Biochemist: The target is a Fis family transcriptional regulator from Psychromonas: MRKNDKKLDNALRQTLTEVCEFALDHCEGYQWISHTVNYNNFPQSLRITCMFKDQQSADNEAQQGQLLQMIVNRLNSLSIQLKKPKQQICFESE

The starting antibody Fv, numbered sequentially along each chain, is: VH: QVQLQESGPGLVKPSETLSLTCSVSGASASRMYVIWIRQPAGKGLEWIGRFDKDGTTAYNPSLRSRVTMSVDTSKNQFSLKLTSVTAADTAVYYCARFIRYESDDYIILYWGQGTLVTVSS VL: DIQMTQSPATLSASVGDRVSITCRASQSISSYLAWYQQKPGKAPKLLIYKASYLQSGVPSRFSGSGSGSEFTLTISSLQPDDFAIYYCQQDYSLPWTFGQGTKVEIK

The two are predicted to dock like this:
Amino acid sequence: MRKNDKKLDNALRQTLTEVCEFALDHCEGYQWISHTVNYNNFPQSLRITCMFKDQQSADNEAQQGQLLQMIVNRLNSLSIQLKKPKQQICFESE
Amino acid sequence: QVQLQESGPGLVKPSETLSLTCSVSGASASRMYVIWIRQPAGKGLEWIGRFDKDGTTAYNPSLRSRVTMSVDTSKNQFSLKLTSVTAADTAVYYCARFIRYESDDYIILYWGQGTLVTVSS
Amino acid sequence: DIQMTQSPATLSASVGDRVSITCRASQSISSYLAWYQQKPGKAPKLLIYKASYLQSGVPSRFSGSGSGSEFTLTISSLQPDDFAIYYCQQDYSLPWTFGQGTKVEIK
């Protein structure tokens, strides 16, 4: 991983850790968050997954949109503007 | 503004049971991942056990026969019990909140202030 | 159990020095290692997780490196606030285990 990509990846993890703290406190059934990214195709390749204990919990949060909006806002503060946030931020179950 | 506060007896006699609580404010205990860790005076840290959100527990094998962790959601408290204590169990006891990044990366974010338990006759 | 061994046990250095603390695991733990700072009478504070990721709010003079079984915490320019005991911790397998600690003393 290139030095500049490592700095960006660290900033993403710090920001998404804050999202994790919010999700634990406010989103029923929330479990954990992850991301995947190819820095040769950034930010289009960025995928963020919010994992829930069951599909009903994941679907409820996807309908409410509060976590999606928070993630988009946090990424914007890092100058990361997702063109397709509803496709790049996924709500799944274990 | 999630806060963790340990409380316990301060002094416990040998062979008795040590009972501790971790009071949670700013969040529901039903929404938390919690661990217990202890530190004998002037020594390193020892992981006691982990309490996952679904109520499952994992204990340090060195303590497993003597330790029980639980949650009381009506009191918003986690509890630790350690039976048959000896002087070796004298330590500062911490409860802590962790989060998961991916399924297997465990990050300990917030620690309580700790509570000293002394085992002495 | 995975044993975590830190060196040195005690480190004395001057303000402005570059210092490093080593943590060795008794087997490979990939990158599942965290570093903590503990000041007297206080709970430990997370500095680094997953070997090299700096926790939010931690000064950039702290950095972590390594993978497998050998890891290093580096303070690039030691400050008076860095007087503390430092612990490494693995979360690769249960039971989670900590190093014995390294005390950093400021001359």

Structural biologist: These structures and binding effects are model predictions, so experiments could tell a different story.

Biochemist: What does heavy Ser103→Leu do?

Structural biologist: Predicted binding is weaker than for the starting design, which remains our reference. Both side chains rest against target Trp32, so the contacts don't explain the loss.

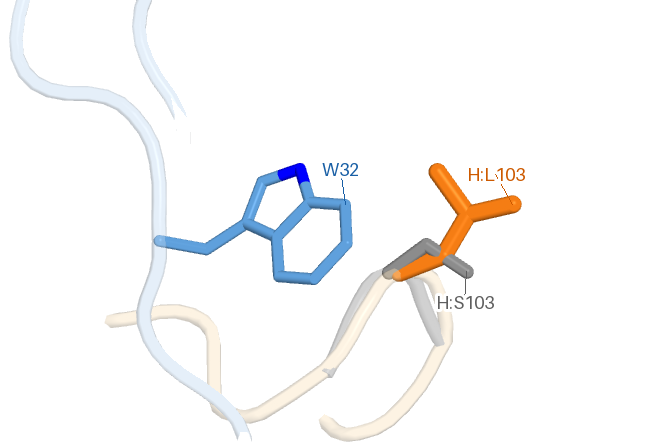
Heavy Ser103→Leu beside target Trp32, with the old side chain gray, the new one orange and target residues blue. Only one of the repeated predictions is pictured each time, with dashes for its possible hydrogen bonds; the text counts only contacts that most of the models share.

Biochemist: And light Ser52→Ala + Leu54→Val?

Structural biologist: Predicted binding is about the same. In CDR-L2, alanine loses serine's hydrogen bond to target Lys6, while valine keeps the backbone bonds to target Asn10 and Gln14. Neither substitution is kept.

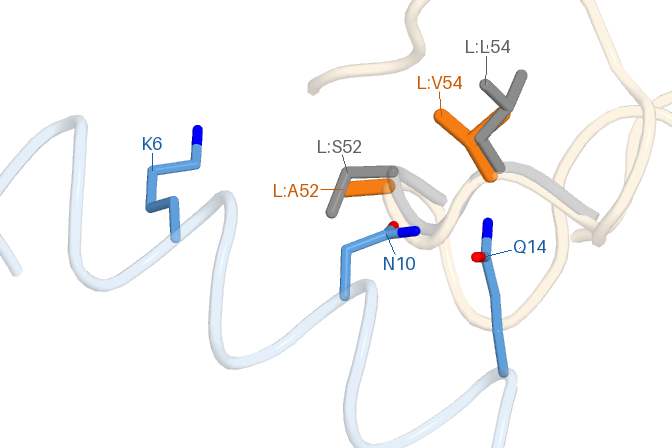
Light Ser52→Ala + Leu54→Val with target Lys6, Asn10 and Gln14.

Biochemist: What about light Leu54→Phe?

Structural biologist: It is expected to make little difference, so the reference stands. Phenylalanine adds contact with target Asn10, but the same backbone bonds persist, suggesting this position works mainly through its main chain.

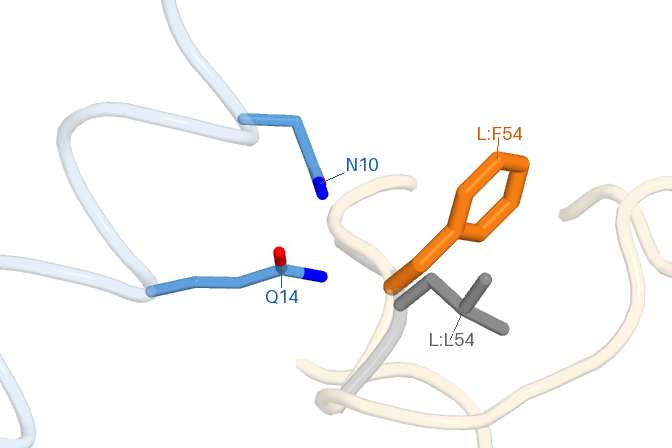
Light Leu54→Phe with target Asn10 and Gln14.

Biochemist: How does heavy Leu109→Ser fare?

Structural biologist: Predicted binding is stronger, and this mutant becomes the reference. Leucine in CDR-H3 lies against target Thr17 and Glu21; serine hydrogen-bonds to that glutamate instead. Target Glu21 also gains a salt bridge with heavy Arg97 and contact with heavy Ile99, though it loses its bond to heavy Tyr110. A small polar neighbor may accommodate the carboxylate better.

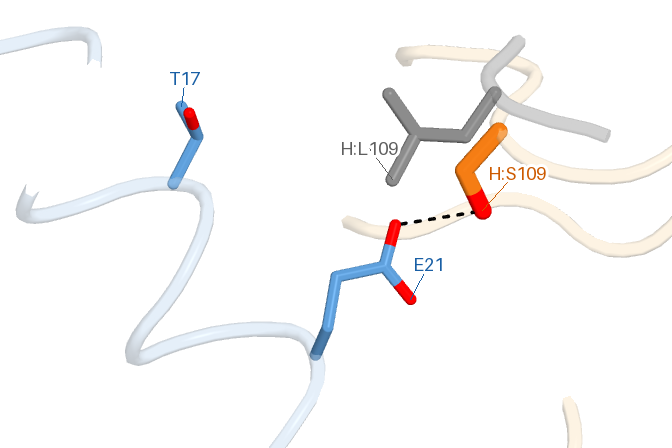
Heavy Leu109→Ser with target Thr17 and Glu21.

Biochemist: What happens with heavy Tyr106→Pro + Ser109→Leu?

Structural biologist: By the model, this mutant is far less likely to bind. With leucine back, target Glu21 loses the serine hydrogen bond and the heavy Arg97 salt bridge. Heavy position 106 has no stable target contact either way, and the pair doesn't reveal each substitution's share.

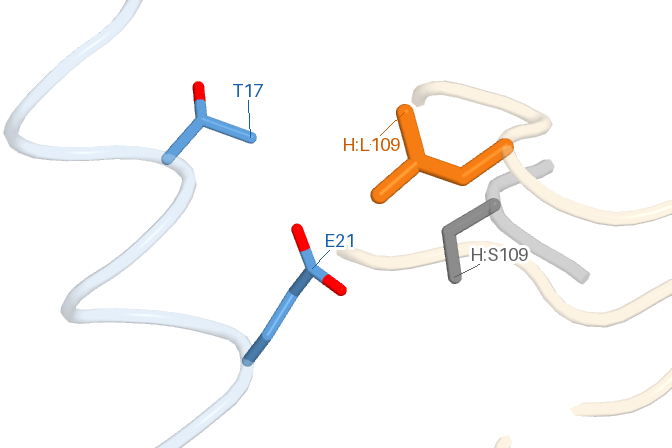
Heavy Ser109→Leu with target Thr17 and Glu21.

Biochemist: And heavy Tyr101→Arg?

Structural biologist: It is expected to hurt badly. Tyrosine spans the target's helix, at Arg13, Leu16, Thr17 and Cys20, and its strand, from Ile33 to His35. Arginine still hydrogen-bonds to the strand, but loses most of that packing and brings positive charge near target Arg13. Both probably contribute.

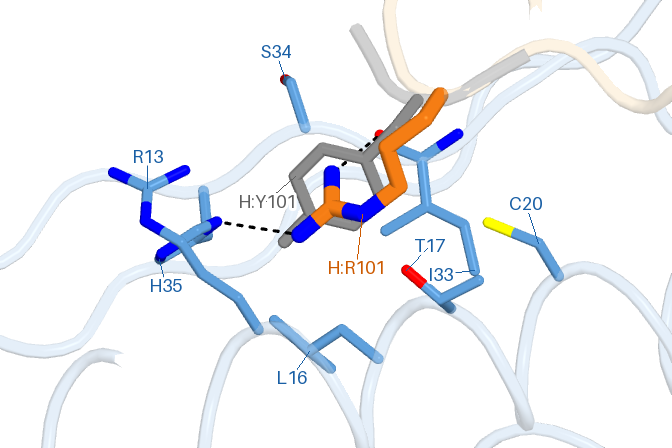
Heavy Tyr101→Arg with target residues including Arg13, Leu16, Ile33 and His35.

Biochemist: What about light Ser56→Thr?

Structural biologist: Predicted binding holds level, and serine stays. Either hydroxyl hydrogen-bonds to target Glu18, so the extra methyl seems to add little.

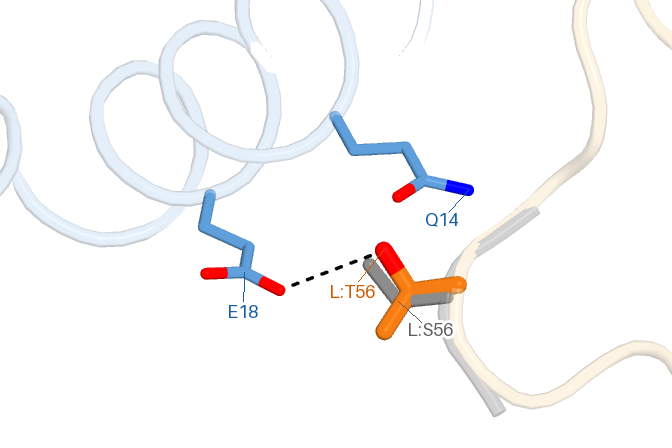
Light Ser56→Thr with target Gln14 and Glu18.

Biochemist: How about heavy Asp105→Glu + light Tyr49→Lys?

Structural biologist: The pair is expected to help, and both enter the reference. Aspartate only grazes target Arg13, whereas the longer glutamate forms a salt bridge, as heavy Glu102 loses its own to that arginine. In the light framework, tyrosine's contact with target Thr17 gives way to a lysine skimming target Arg13. Glutamate's reach is a plausible explanation, but neither substitution is tested alone.

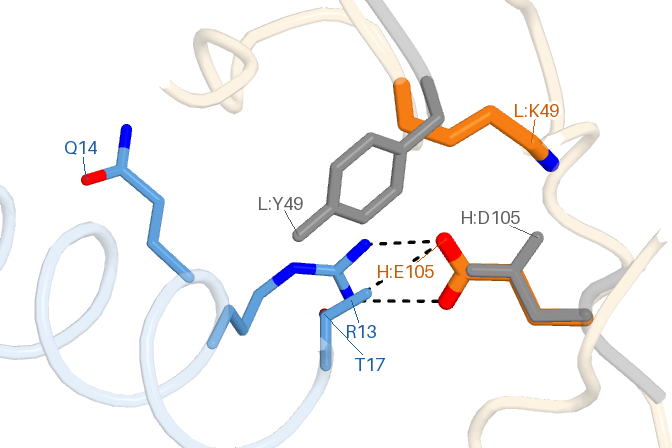
Heavy Asp105→Glu + light Tyr49→Lys with target Arg13, Gln14 and Thr17.

Biochemist: What does heavy Tyr106→Pro do by itself?

Structural biologist: Predicted binding weakens. Neither residue consistently touches the target, so contacts offer no explanation. Proline may restrict the shape of CDR-H3, which could also contribute to the earlier paired loss.

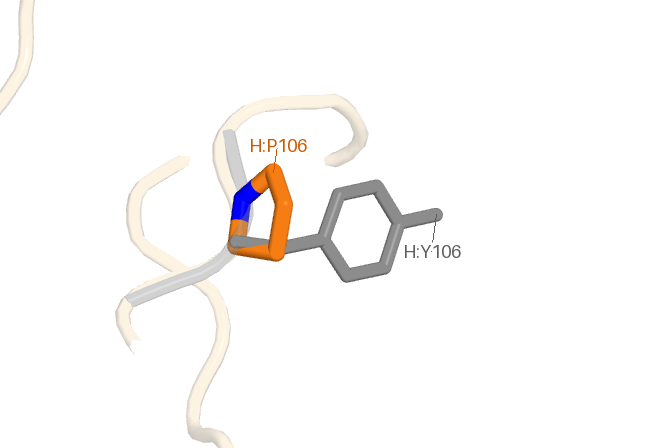
Heavy Tyr106→Pro, with no target residue close enough to draw.

Biochemist: And heavy Arg97→Asn + Ser109→Tyr?

Structural biologist: The model makes binding much less likely. Arginine forms salt bridges with target Glu21 and Asp25 and leans on target Leu24; the short, neutral asparagine holds none of them. Tyrosine still hydrogen-bonds to target Glu21. I suspect the lost charge pairing, though tyrosine's bulk could matter too.

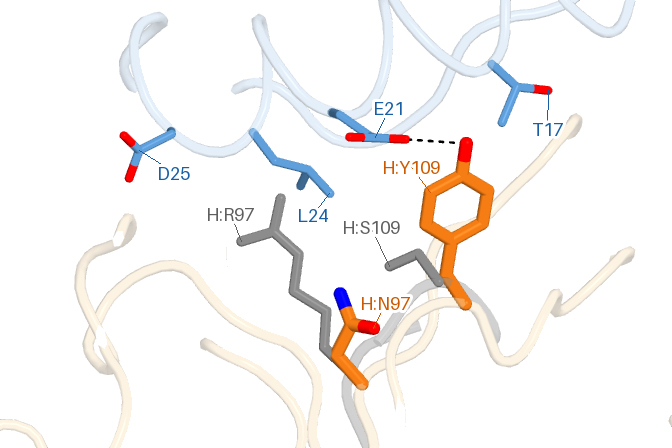
Heavy Arg97→Asn + Ser109→Tyr with target Thr17, Glu21, Leu24 and Asp25.

Biochemist: What comes of heavy Glu102→Gly?

Structural biologist: This mutant is more likely to bind, by the model, and becomes the reference. Contact with target Ser34 goes, but the backbone-to-backbone hydrogen bond with target Ile33 remains. The contacts show no obvious gain; glycine may ease the loop against the strand, or remove a charge that no longer has a partner.

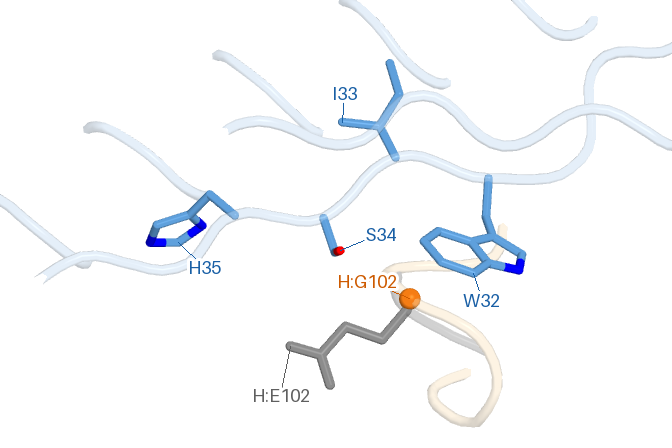
Heavy Glu102→Gly with target Trp32, Ile33, Ser34 and His35.

Biochemist: And heavy Arg100→Asp?

Structural biologist: Predicted binding is far weaker. Aspartate still touches target Trp32, but loses arginine's hydrogen bond to target Gln31 and salt bridge with target Glu94. It probably has neither the reach nor the charge for this site.

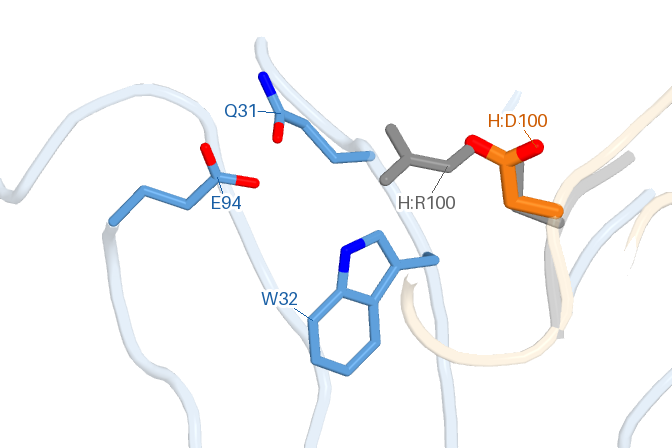
Heavy Arg100→Asp with target Gln31, Trp32 and Glu94.

Biochemist: How does light Lys50→Tyr fare?

Structural biologist: The expected effect is neutral, so lysine stays. Tyrosine lies against target Arg13, which lysine only brushes, but the added contact brings no evident benefit.

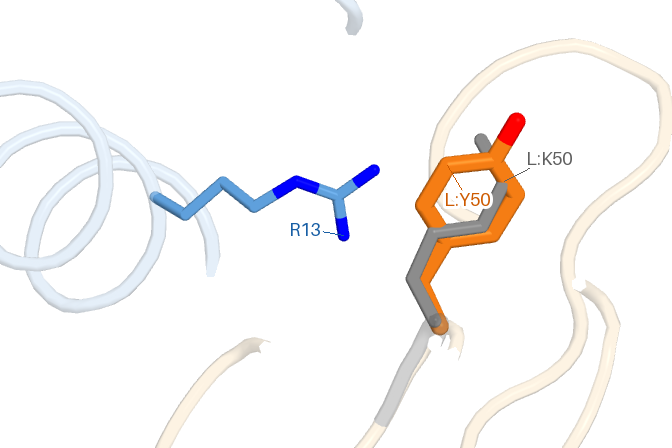
Light Lys50→Tyr with target Arg13.

Biochemist: What about heavy Tyr110→Leu?

Structural biologist: Predicted binding scarcely moves, and the reference stands. Tyrosine by now only skirts target Glu21, and leucine makes no lasting contact, so there is apparently little to lose.

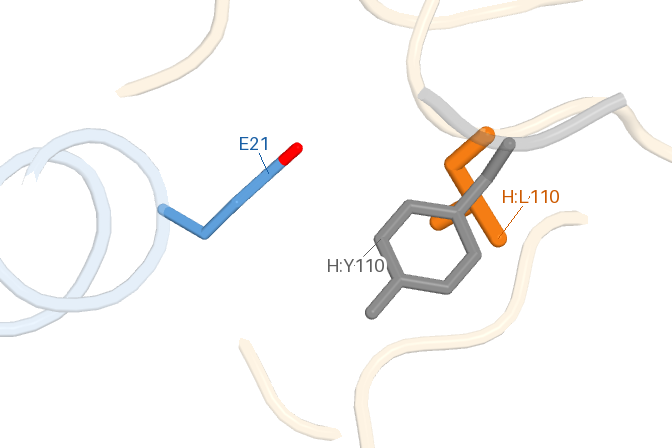
Heavy Tyr110→Leu with target Glu21.

Biochemist: And heavy Lys53→Phe + light Tyr53→Glu?

Structural biologist: Together they are expected to hurt greatly. The heavy substitution trades contact with target Leu24 and a hydrogen bond to the target's Tyr30 backbone for contact with target Lys53. The light glutamate gains a salt bridge to target Arg13, but gives up tyrosine's packing along target Lys6, Asp9 and Asn10, and its hydrogen bond to that aspartate. Either loss could be responsible.

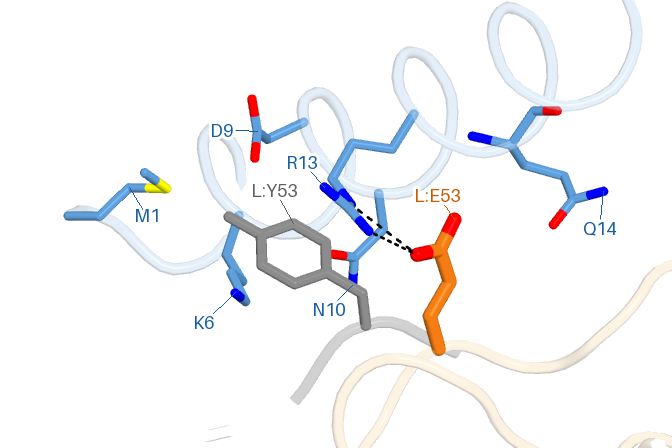
Light Tyr53→Glu with target residues including Lys6, Asp9, Asn10 and Arg13.

Biochemist: Which design comes out best?

Structural biologist: The one carrying heavy Glu102→Gly + Asp105→Glu + Leu109→Ser + light Tyr49→Lys. Its predicted binding is far stronger than the starting design's, and its interface is modelled with confidence: VH: QVQLQESGPGLVKPSETLSLTCSVSGASASRMYVIWIRQPAGKGLEWIGRFDKDGTTAYNPSLRSRVTMSVDTSKNQFSLKLTSVTAADTAVYYCARFIRYGSDEYIISYWGQGTLVTVSS VL: DIQMTQSPATLSASVGDRVSITCRASQSISSYLAWYQQKPGKAPKLLIKKASYLQSGVPSRFSGSGSGSEFTLTISSLQPDDFAIYYCQQDYSLPWTFGQGTKVEIK

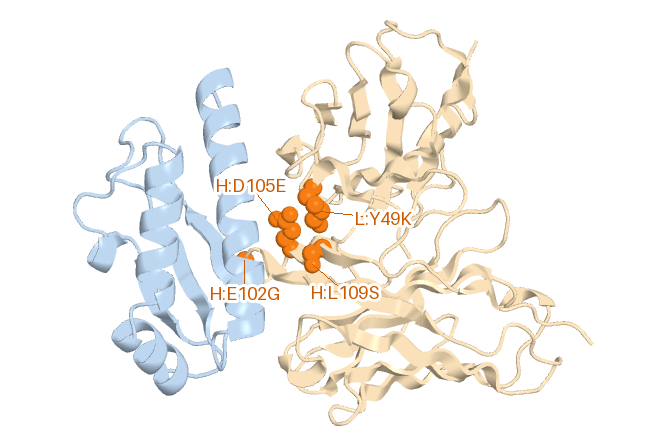
The final complex, with the target pale blue, the binder pale orange and changed side chains as orange spheres.

Biochemist: So what does this target want from a binder?

Structural biologist: The predictions favor a CDR-H3 that spans helix and strand with matching charges. That means heavy Arg97 facing target Glu21 and Asp25, heavy Arg100 reaching target Glu94, and the aromatic heavy Tyr101 lying between helix and strand. They also favor a small hydroxyl at heavy 109, glycine at heavy 102, and heavy Glu105 beside target Arg13, at least together with light Lys49. Heavy Lys53 and light Tyr53 look worth keeping, though they are only changed jointly.

Light positions 50, 52, 54 and 56 and heavy 110 tolerate the substitutions tried. In the heavy chain, the predictions argue against an acid at 100, arginine at 101, leucine at 103 and proline at 106.